A tryptophan on a target helix, with lysines, an arginine and aliphatic side chains for neighbours, is the landmark of this site on a VRR-NUC domain-containing protein from unclassified Caudoviricetes. The starting design is a 73-residue minibinder that lays two helices and an N-terminal loop against this surface and reaches an adjacent strand. All structures and changes in binding described here come from computation, not experiment.

Target sequence: MNLELFREKLGYKVKRIKKWLLAEKIEVSTDKDFRYLIYKPRPASEDARKEEIHQKECMSWLREKYPEFTGMAFHVANEVGTKATVGLIEKREAMGVLNGVSDIIVLRAGKNHSVGIFELKRANGGTLSRAQKGFLYNMSHCGHFVAVCYGSAAFKQAFKDYVEGTY

Starting binder sequence: QEAGPPTEKEMEENYALLQAFAALVARAEAEAETDPEARKEWEKMVRERDEYQRLIEEGAEENERVRRRQRRQ

Folding the sequences together gives this model.
Amino acid sequence: MNLELFREKLGYKVKRIKKWLLAEKIEVSTDKDFRYLIYKPRPASEDARKEEIHQKECMSWLREKYPEFTGMAFHVANEVGTKATVGLIEKREAMGVLNGVSDIIVLRAGKNHSVGIFELKRANGGTLSRAQKGFLYNMSHCGHFVAVCYGSAAFKQAFKDYVEGTY
Amino acid sequence: QEAGPPTEKEMEENYALLQAFAALVARAEAEAETDPEARKEWEKMVRERDEYQRLIEEGAEENERVRRRQRRQ
């Protein structure tokens, strides 16, 4: 076998492995304090798009790939804006609006859980408020599937795990 | 263009190719001792062998990392 032909074959194999090493994977861990699952892209994502963009992608994907969940999976819009008055805040509390509710709630059972709770963040990172952590903690202790998802790809993997019973 | 993990067969082929290339490097070493141009080529072959071995090992580690997650399913 001549050396040049050998190098061409080696080059193809190297490119194949490098492509796999660079391919996005979703890693799963458990929060040490509050015991919810954490779904993050690896390698670290450079996708800085706002959480709203990922939210739309999640719901569009869910309706397309899991139409049987349509009507049983929904977004909770719990924002009051930066100019909220004391009166508006008091009204919302009196109506039972709960701070920290996760972005996507699923009320159709997966394989191992009756309810899925999904907090969504930007793919490249984000922090959980104390209220958000509190809600996730309470939902975990109810026995629900609870995941923080960094980006829509992370949500897709978490939702598949919910349906299929990976955890 | 395959984006998924290398299959077990692909990894066996990688190790076999590495082993065959390592044999070529070993045979080229004798000429490298007495010929400056052969030495230059041998040094390049050594770097290529070492890089390929490193990538195979990294790929295998990544496969195992992904498989451990799948086993939990």

## Design 1: Gly4Leu

For the Gly4Leu variant, the predicted binding affinity holds steady. This loop position hydrogen bonds to the target's Arg16 through its backbone, which leucine does just as glycine did. The binder's Ala3 gains contact with the target's Lys19, to no evident benefit. The starting design remains the running best.

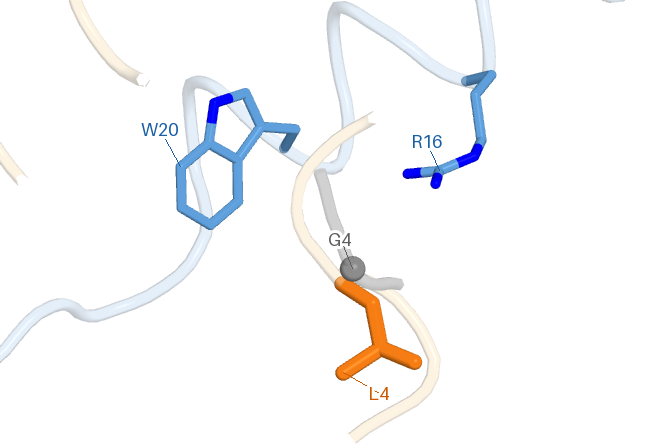
Gly4Leu beside the target's Arg16 and Trp20, with the old side chain in gray, the new one in orange and target residues in blue. These views use one predicted model apiece and draw its polar contacts as dashes; the description keeps to bonds found in a majority of the models.

## Design 2: Gly4Tyr/Glu58Ile

The modelled interface after Gly4Tyr/Glu58Ile is plausibly less stable. The backbone hydrogen bond from position 4 moves from the target's Arg16 to its Trp20, while Ile58, in the second helix, still meets the target's Leu21. Elsewhere, the binder's Pro5 loses its bond to Arg16, and its Asn63 and Val66 let go of Trp20. These losses may outweigh new packing against the target's Ile17 and Lys25, but neither edit can be blamed alone. Both are dropped.

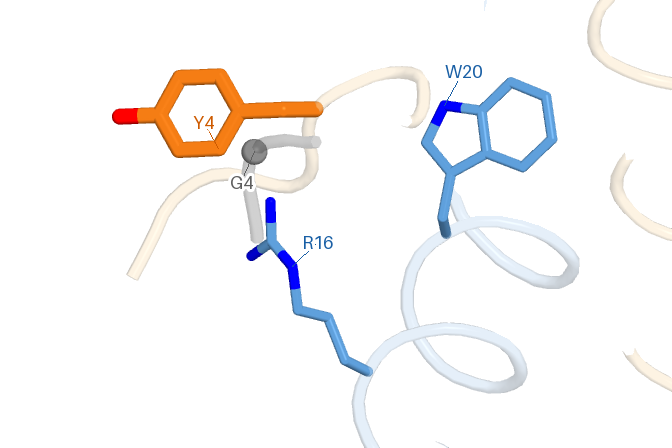
Gly4Tyr with the target's Arg16 and Trp20.

## Design 3: Glu2Asp

Glu2Asp is expected to leave binding as is. The shorter acid keeps the loop's backbone hydrogen bond to the target's Arg16 but gives up the salt bridge and packing with it. Those side-chain contacts appear to be worth little so near the end of the chain. The edit is not kept.

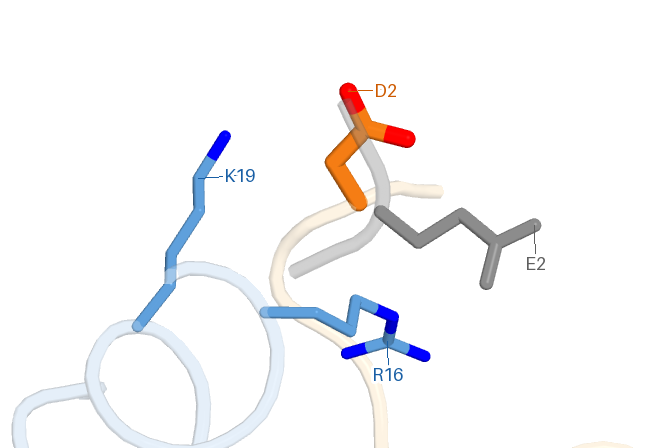
Glu2Asp near the target's Arg16 and Lys19.

## Design 4: Tyr52Glu

Once Tyr52Glu is made, the binder is predicted to grip the target far more loosely than the running best does. From the middle of the second helix, tyrosine rests against the target's Leu10, Lys13 and Val14. The variant cannot be placed reliably, so its contacts are unknown. A likely cause is the exchange of a broad ring for a charge that is costly to bury in a largely nonpolar patch. Tyr52 stays.

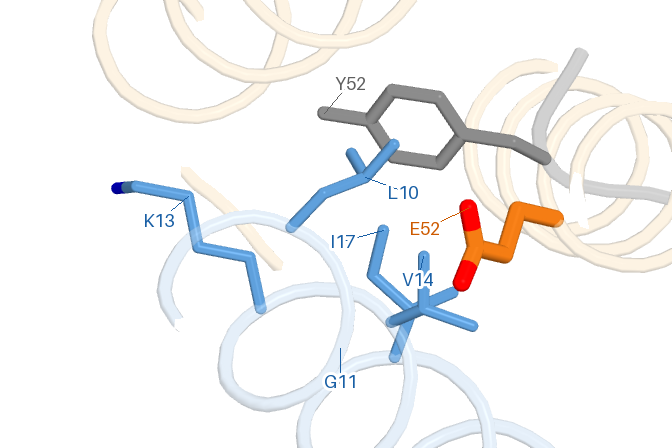
Tyr52Glu among the target's Leu10, Lys13, Val14 and Ile17.

## Design 5: Glu58Tyr

For the Glu58Tyr variant, the interface is computed to bind worse. Either side chain lies against the target's Leu21, so the ring finds no new partner, and farther along the helix the binder's Lys44 stops packing against the target's Arg7. These small differences do not clearly explain the decline. Glu58 is retained.

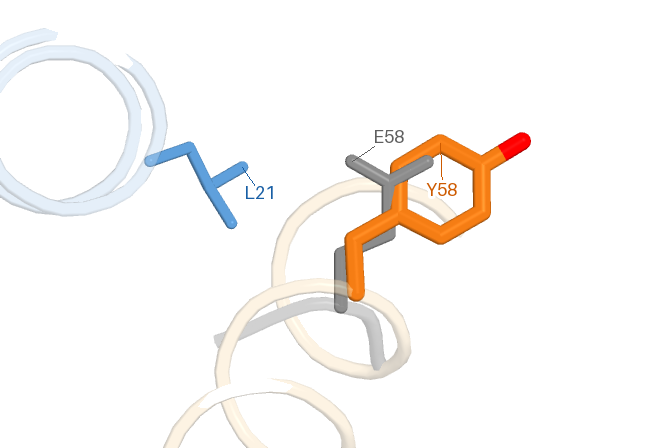
Glu58Tyr next to the target's Leu21.

## Design 6: Arg69Asn

If Arg69Asn is introduced, binding to the target is predicted to improve. Near the end of the second helix, arginine hydrogen bonds to the backbone of the target's Ile26 and leans on its Val28. Asparagine instead bonds to the Val28 backbone and sits against the target's Glu27, while the binder's Arg65 gains packing with the target's Arg42. A short amide plausibly fits this strand's backbone with less flexibility to lose. This becomes the running best.

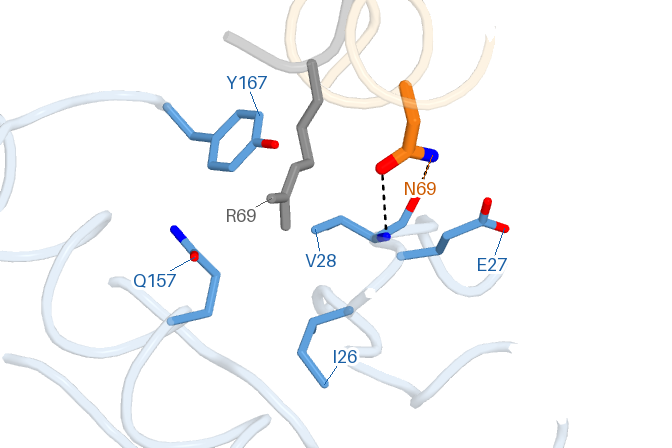
Arg69Asn along the target's Ile26, Glu27 and Val28.

## Design 7: Glu62Ile

For the Glu62Ile variant, the computed affinity declines sharply. Glu62 does double duty in the second helix: it lies against the target's Trp20, Leu21 and Lys25, and its carboxylate pairs with the target's Lys25 and Arg42. No dependable bound arrangement emerges for the variant. Isoleucine cannot form salt bridges, which is the probable trouble, and the edit is discarded.

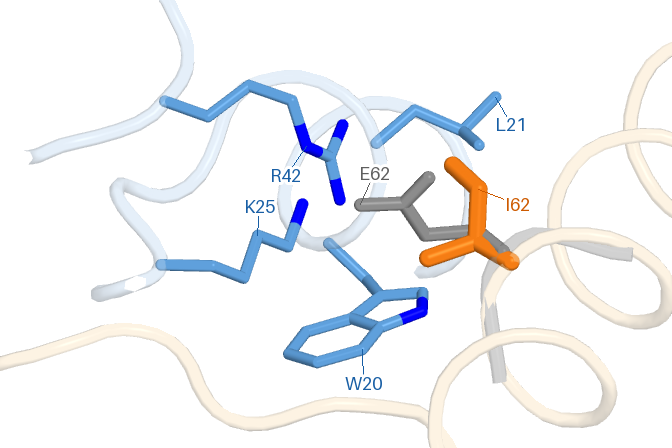
Glu62Ile, with the variant laid onto the earlier design's pose, beside the target's Trp20, Leu21, Lys25 and Arg42.

## Design 8: Gln70Arg

The predicted interface after Gln70Arg is plausibly more stable. Glutamine, late in the second helix, only grazes the target's Tyr167. Arginine hydrogen bonds to that residue through both backbone and side chain, lies against the target's Gln157 and forms a salt bridge with its Asp161. Greater reach and a positive charge seem to suit this acidic spot. The edit joins Arg69Asn in the running best.

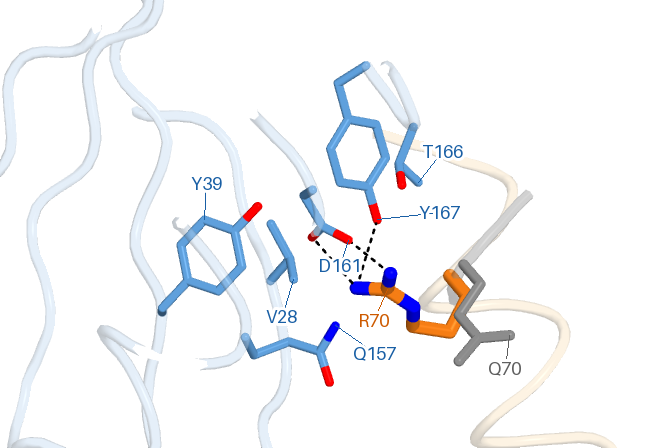
Gln70Arg with the target's Gln157, Asp161 and Tyr167.

## Design 9: Glu62Trp

Glu62Trp is expected to weaken binding greatly. The indole touches the target's Trp20, Lys25 and Glu27, but the salt bridges to its Lys25 and Arg42 are gone. The binder also loses hydrogen bonds from Pro5 to the target's Arg16 and from Asn63 to Trp20. With isoleucine and tryptophan both faring badly, nonpolar contact appears to be no substitute for the charge here. Glu62 stays.

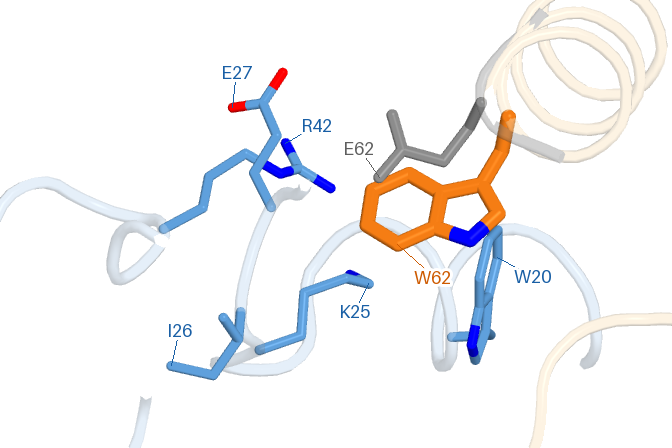
Glu62Trp, with the old binder laid onto the new pose, near the target's Trp20, Lys25, Glu27 and Arg42.

## Design 10: Asn69Ser

Once Asn69Ser is made, the binder is expected to hold the target more loosely than the running best does. Serine preserves both the contact with the target's Glu27 and the hydrogen bond to its Val28 backbone, and the binder's Val66 picks up the target's Lys25. The contacts therefore leave the loss unexplained. Asn69 is carried forward.

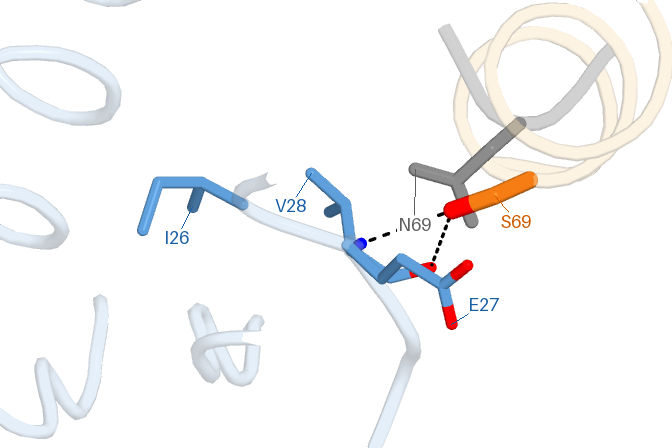
Asn69Ser beside the target's Ile26, Glu27 and Val28.

## Design 11: Pro5Trp/Asn69Met

For the Pro5Trp/Asn69Met variant, the interface is modelled to bind far worse. In the loop, Trp5 covers the target's Ile17 and Trp20 but lacks proline's backbone bond to its Arg16. Met69 touches the target's Glu27 and Val28 without bonding to the strand. The binder's Pro6 also leaves Trp20, and its Leu55 leaves Ile17. Each edit trades a hydrogen bond for nonpolar bulk, and their shares of the damage cannot be separated. Neither is kept.

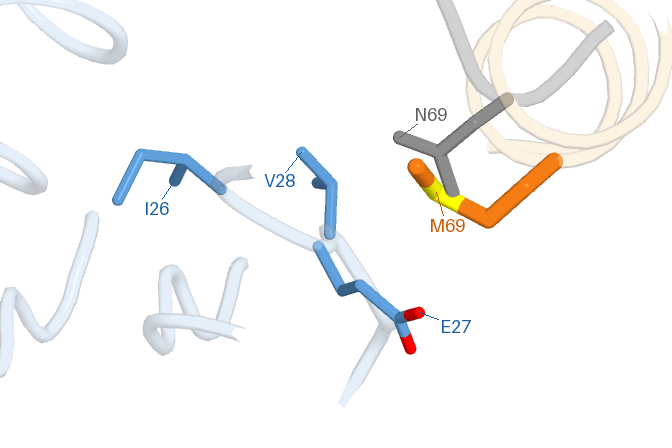
Asn69Met against the target's Ile26, Glu27 and Val28.

## Design 12: Leu17Trp

If Leu17Trp is introduced, predicted binding stays about the same. In the first helix, both side chains contact the target's Phe6 and Lys9, and tryptophan exchanges the target's Leu10 for its Lys13. The position seems to have room for a larger hydrophobic group without rewarding it. The running best keeps leucine.

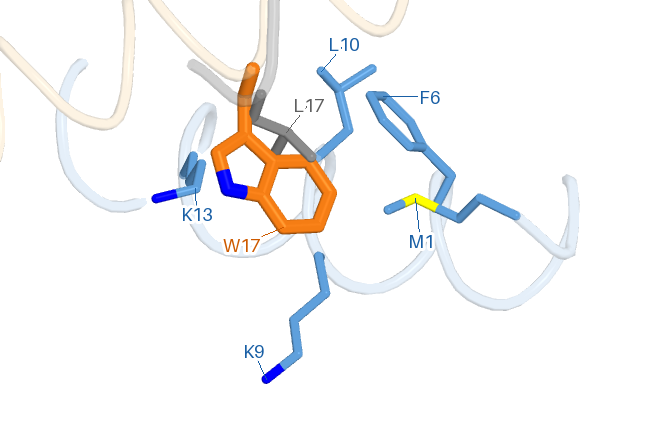
Leu17Trp among the target's Phe6, Lys9, Leu10 and Lys13.

## Design 13: Glu51Asp/Gln73Met

For the Glu51Asp/Gln73Met variant, the modelled affinity is essentially unchanged. Shortening the second helix's Glu51 removes its salt bridge to the target's Lys18. At the binder's C-terminus, methionine keeps glutamine's packing with the target's Val28, Ser29 and Tyr167 and extends it to Thr30, but forfeits the hydrogen bonds to Val28 and Thr30. Either these polar contacts matter little or the edits offset each other. Both are set aside.

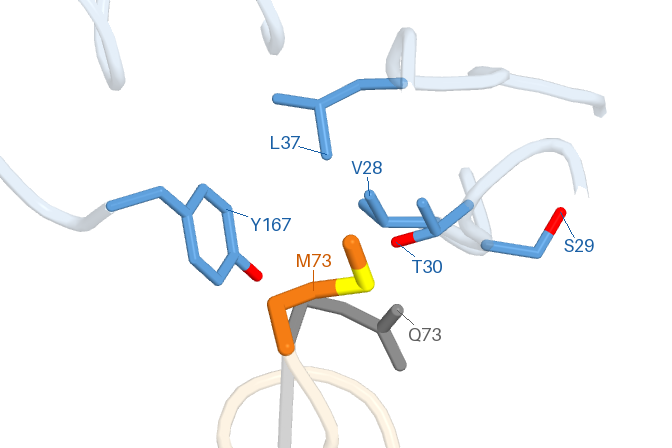
Gln73Met with the target's Val28, Ser29, Thr30 and Tyr167.

## Design 14: Pro6Leu/Glu13Asp

The computed interface after Pro6Leu/Glu13Asp is plausibly more stable. Where the loop's Pro6 touches only the target's Trp20, leucine spreads across its Arg16, Ile17 and Trp20. In the first helix, Asp13 loses glutamate's salt bridge and scarcely reaches the target's Lys13. The binder's Gly59 gains a backbone hydrogen bond to Trp20, while its Arg70 slips off the target's Gln157. Fuller packing around the tryptophan is an attractive explanation, though neither edit is tested alone. Both enter the running best.

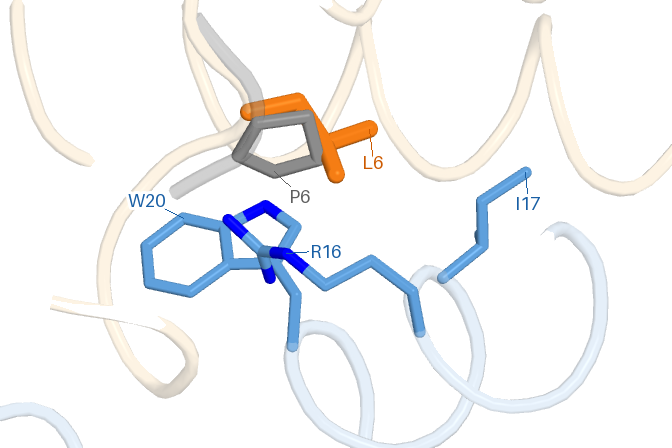
Pro6Leu beside the target's Arg16, Ile17 and Trp20.

## Design 15: Pro5Val

Pro5Val is expected to weaken binding. Valine reproduces proline's backbone bond to the target's Arg16 and its contact with Trp20. The losses lie elsewhere, in hydrogen bonds from the binder's Glu2, Gly59 and Arg70 to the target's Arg16, Trp20 and Tyr167, respectively. Proline's rigid ring may help set the loop and seat the binder. Pro5 remains.

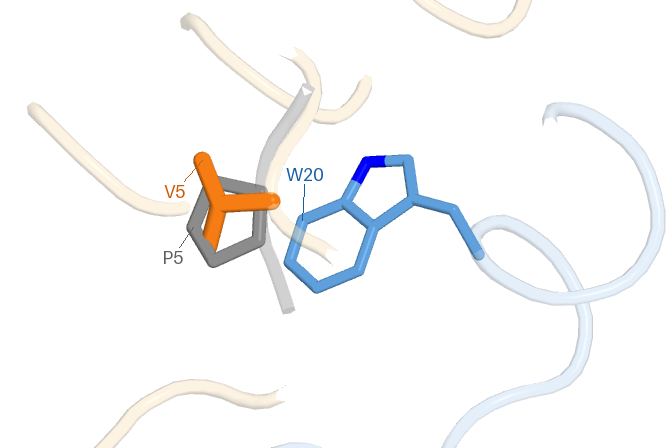
Pro5Val next to the target's Trp20.

## Design 16: Arg65Lys

Once Arg65Lys is made, the binder is predicted to grip about as tightly as the running best does. Arg65, in the second helix, forms a salt bridge with the target's Glu27 while resting against the like-charged Arg42. Lysine loses the bridge and the packing yet stays near that positive charge, suggesting that those contacts contribute little overall. The edit is not adopted.

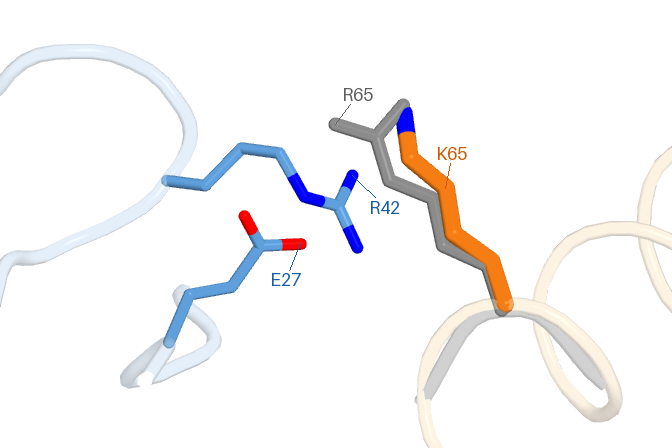
Arg65Lys with the target's Glu27 and Arg42.

## Design 17: Glu41Lys/Arg70Gln

For the Glu41Lys/Arg70Gln variant, the interface is predicted to bind worse. The second helix's Glu41 touches the target's Leu3 and pairs with its Arg7, whereas lysine finds no lasting partner. Gln70 keeps only a backbone bond to the target's Tyr167 and loses the salt bridge to its Asp161. Packing also thins at the target's Leu10 and Arg7. Design 8 suggests that the reversion costs something, but the charge reversal's share is unknown. Both edits are rejected.

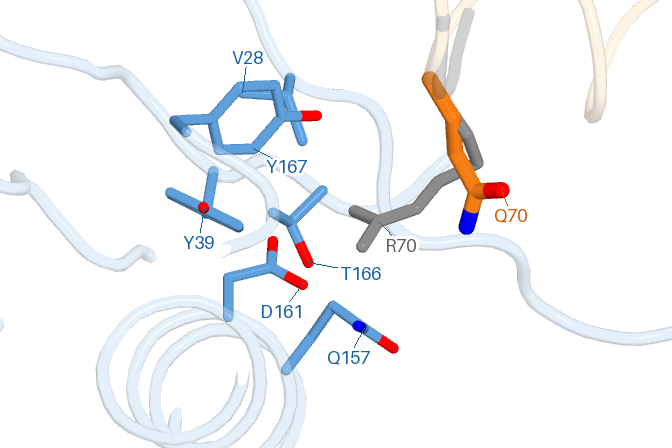
Arg70Gln near the target's Gln157, Asp161 and Tyr167.

## The resulting binder

The overall best is design 14, which carries Pro6Leu/Glu13Asp/Arg69Asn/Gln70Arg. It is predicted to bind far better than the starting design, and its interface is modelled with confidence.

Final binder sequence: QEAGPLTEKEMEDNYALLQAFAALVARAEAEAETDPEARKEWEKMVRERDEYQRLIEEGAEENERVRRNRRRQ

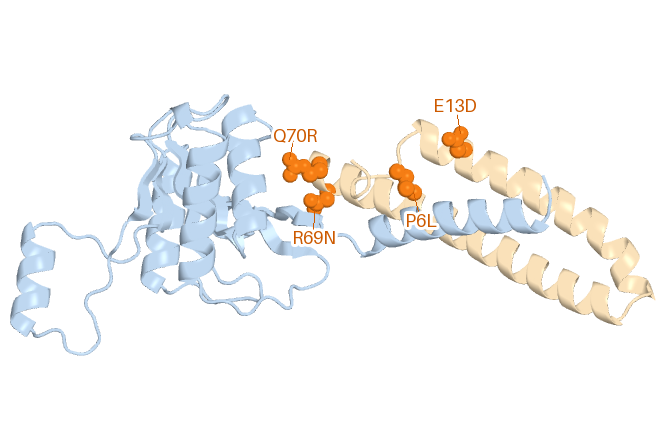
The whole final complex, with the target in pale blue, the binder in pale orange and side chains that differ from the start as orange spheres.

## What this target wants

The predictions most strongly favor keeping the binder's Tyr52 and Glu62. The former supplies a ring for the target's Leu10, Lys13 and Val14, and the latter an acid for its Lys25 and Arg42. Toward the binder's C-terminus, they favor asparagine at 69 against the target's Val28 backbone, ahead of arginine or serine, and arginine at 70 to reach the target's Asp161 and Tyr167. Around the target's Arg16 and Trp20, the preferred loop has proline at 5 and leucine at 6, although the evidence for leucine comes only in combination with the binder's Asp13.

Binder positions 2, 4, 17 and 65 accept aspartate, leucine, tryptophan and lysine, respectively, with little predicted change, and Glu51Asp/Gln73Met is tolerated as a pair. The predictions argue against an acid at 52, a hydrophobic replacement at 62, tyrosine at 58 and valine at 5. They also disfavor combinations that add bulk while giving up backbone hydrogen bonds at the target's Arg16.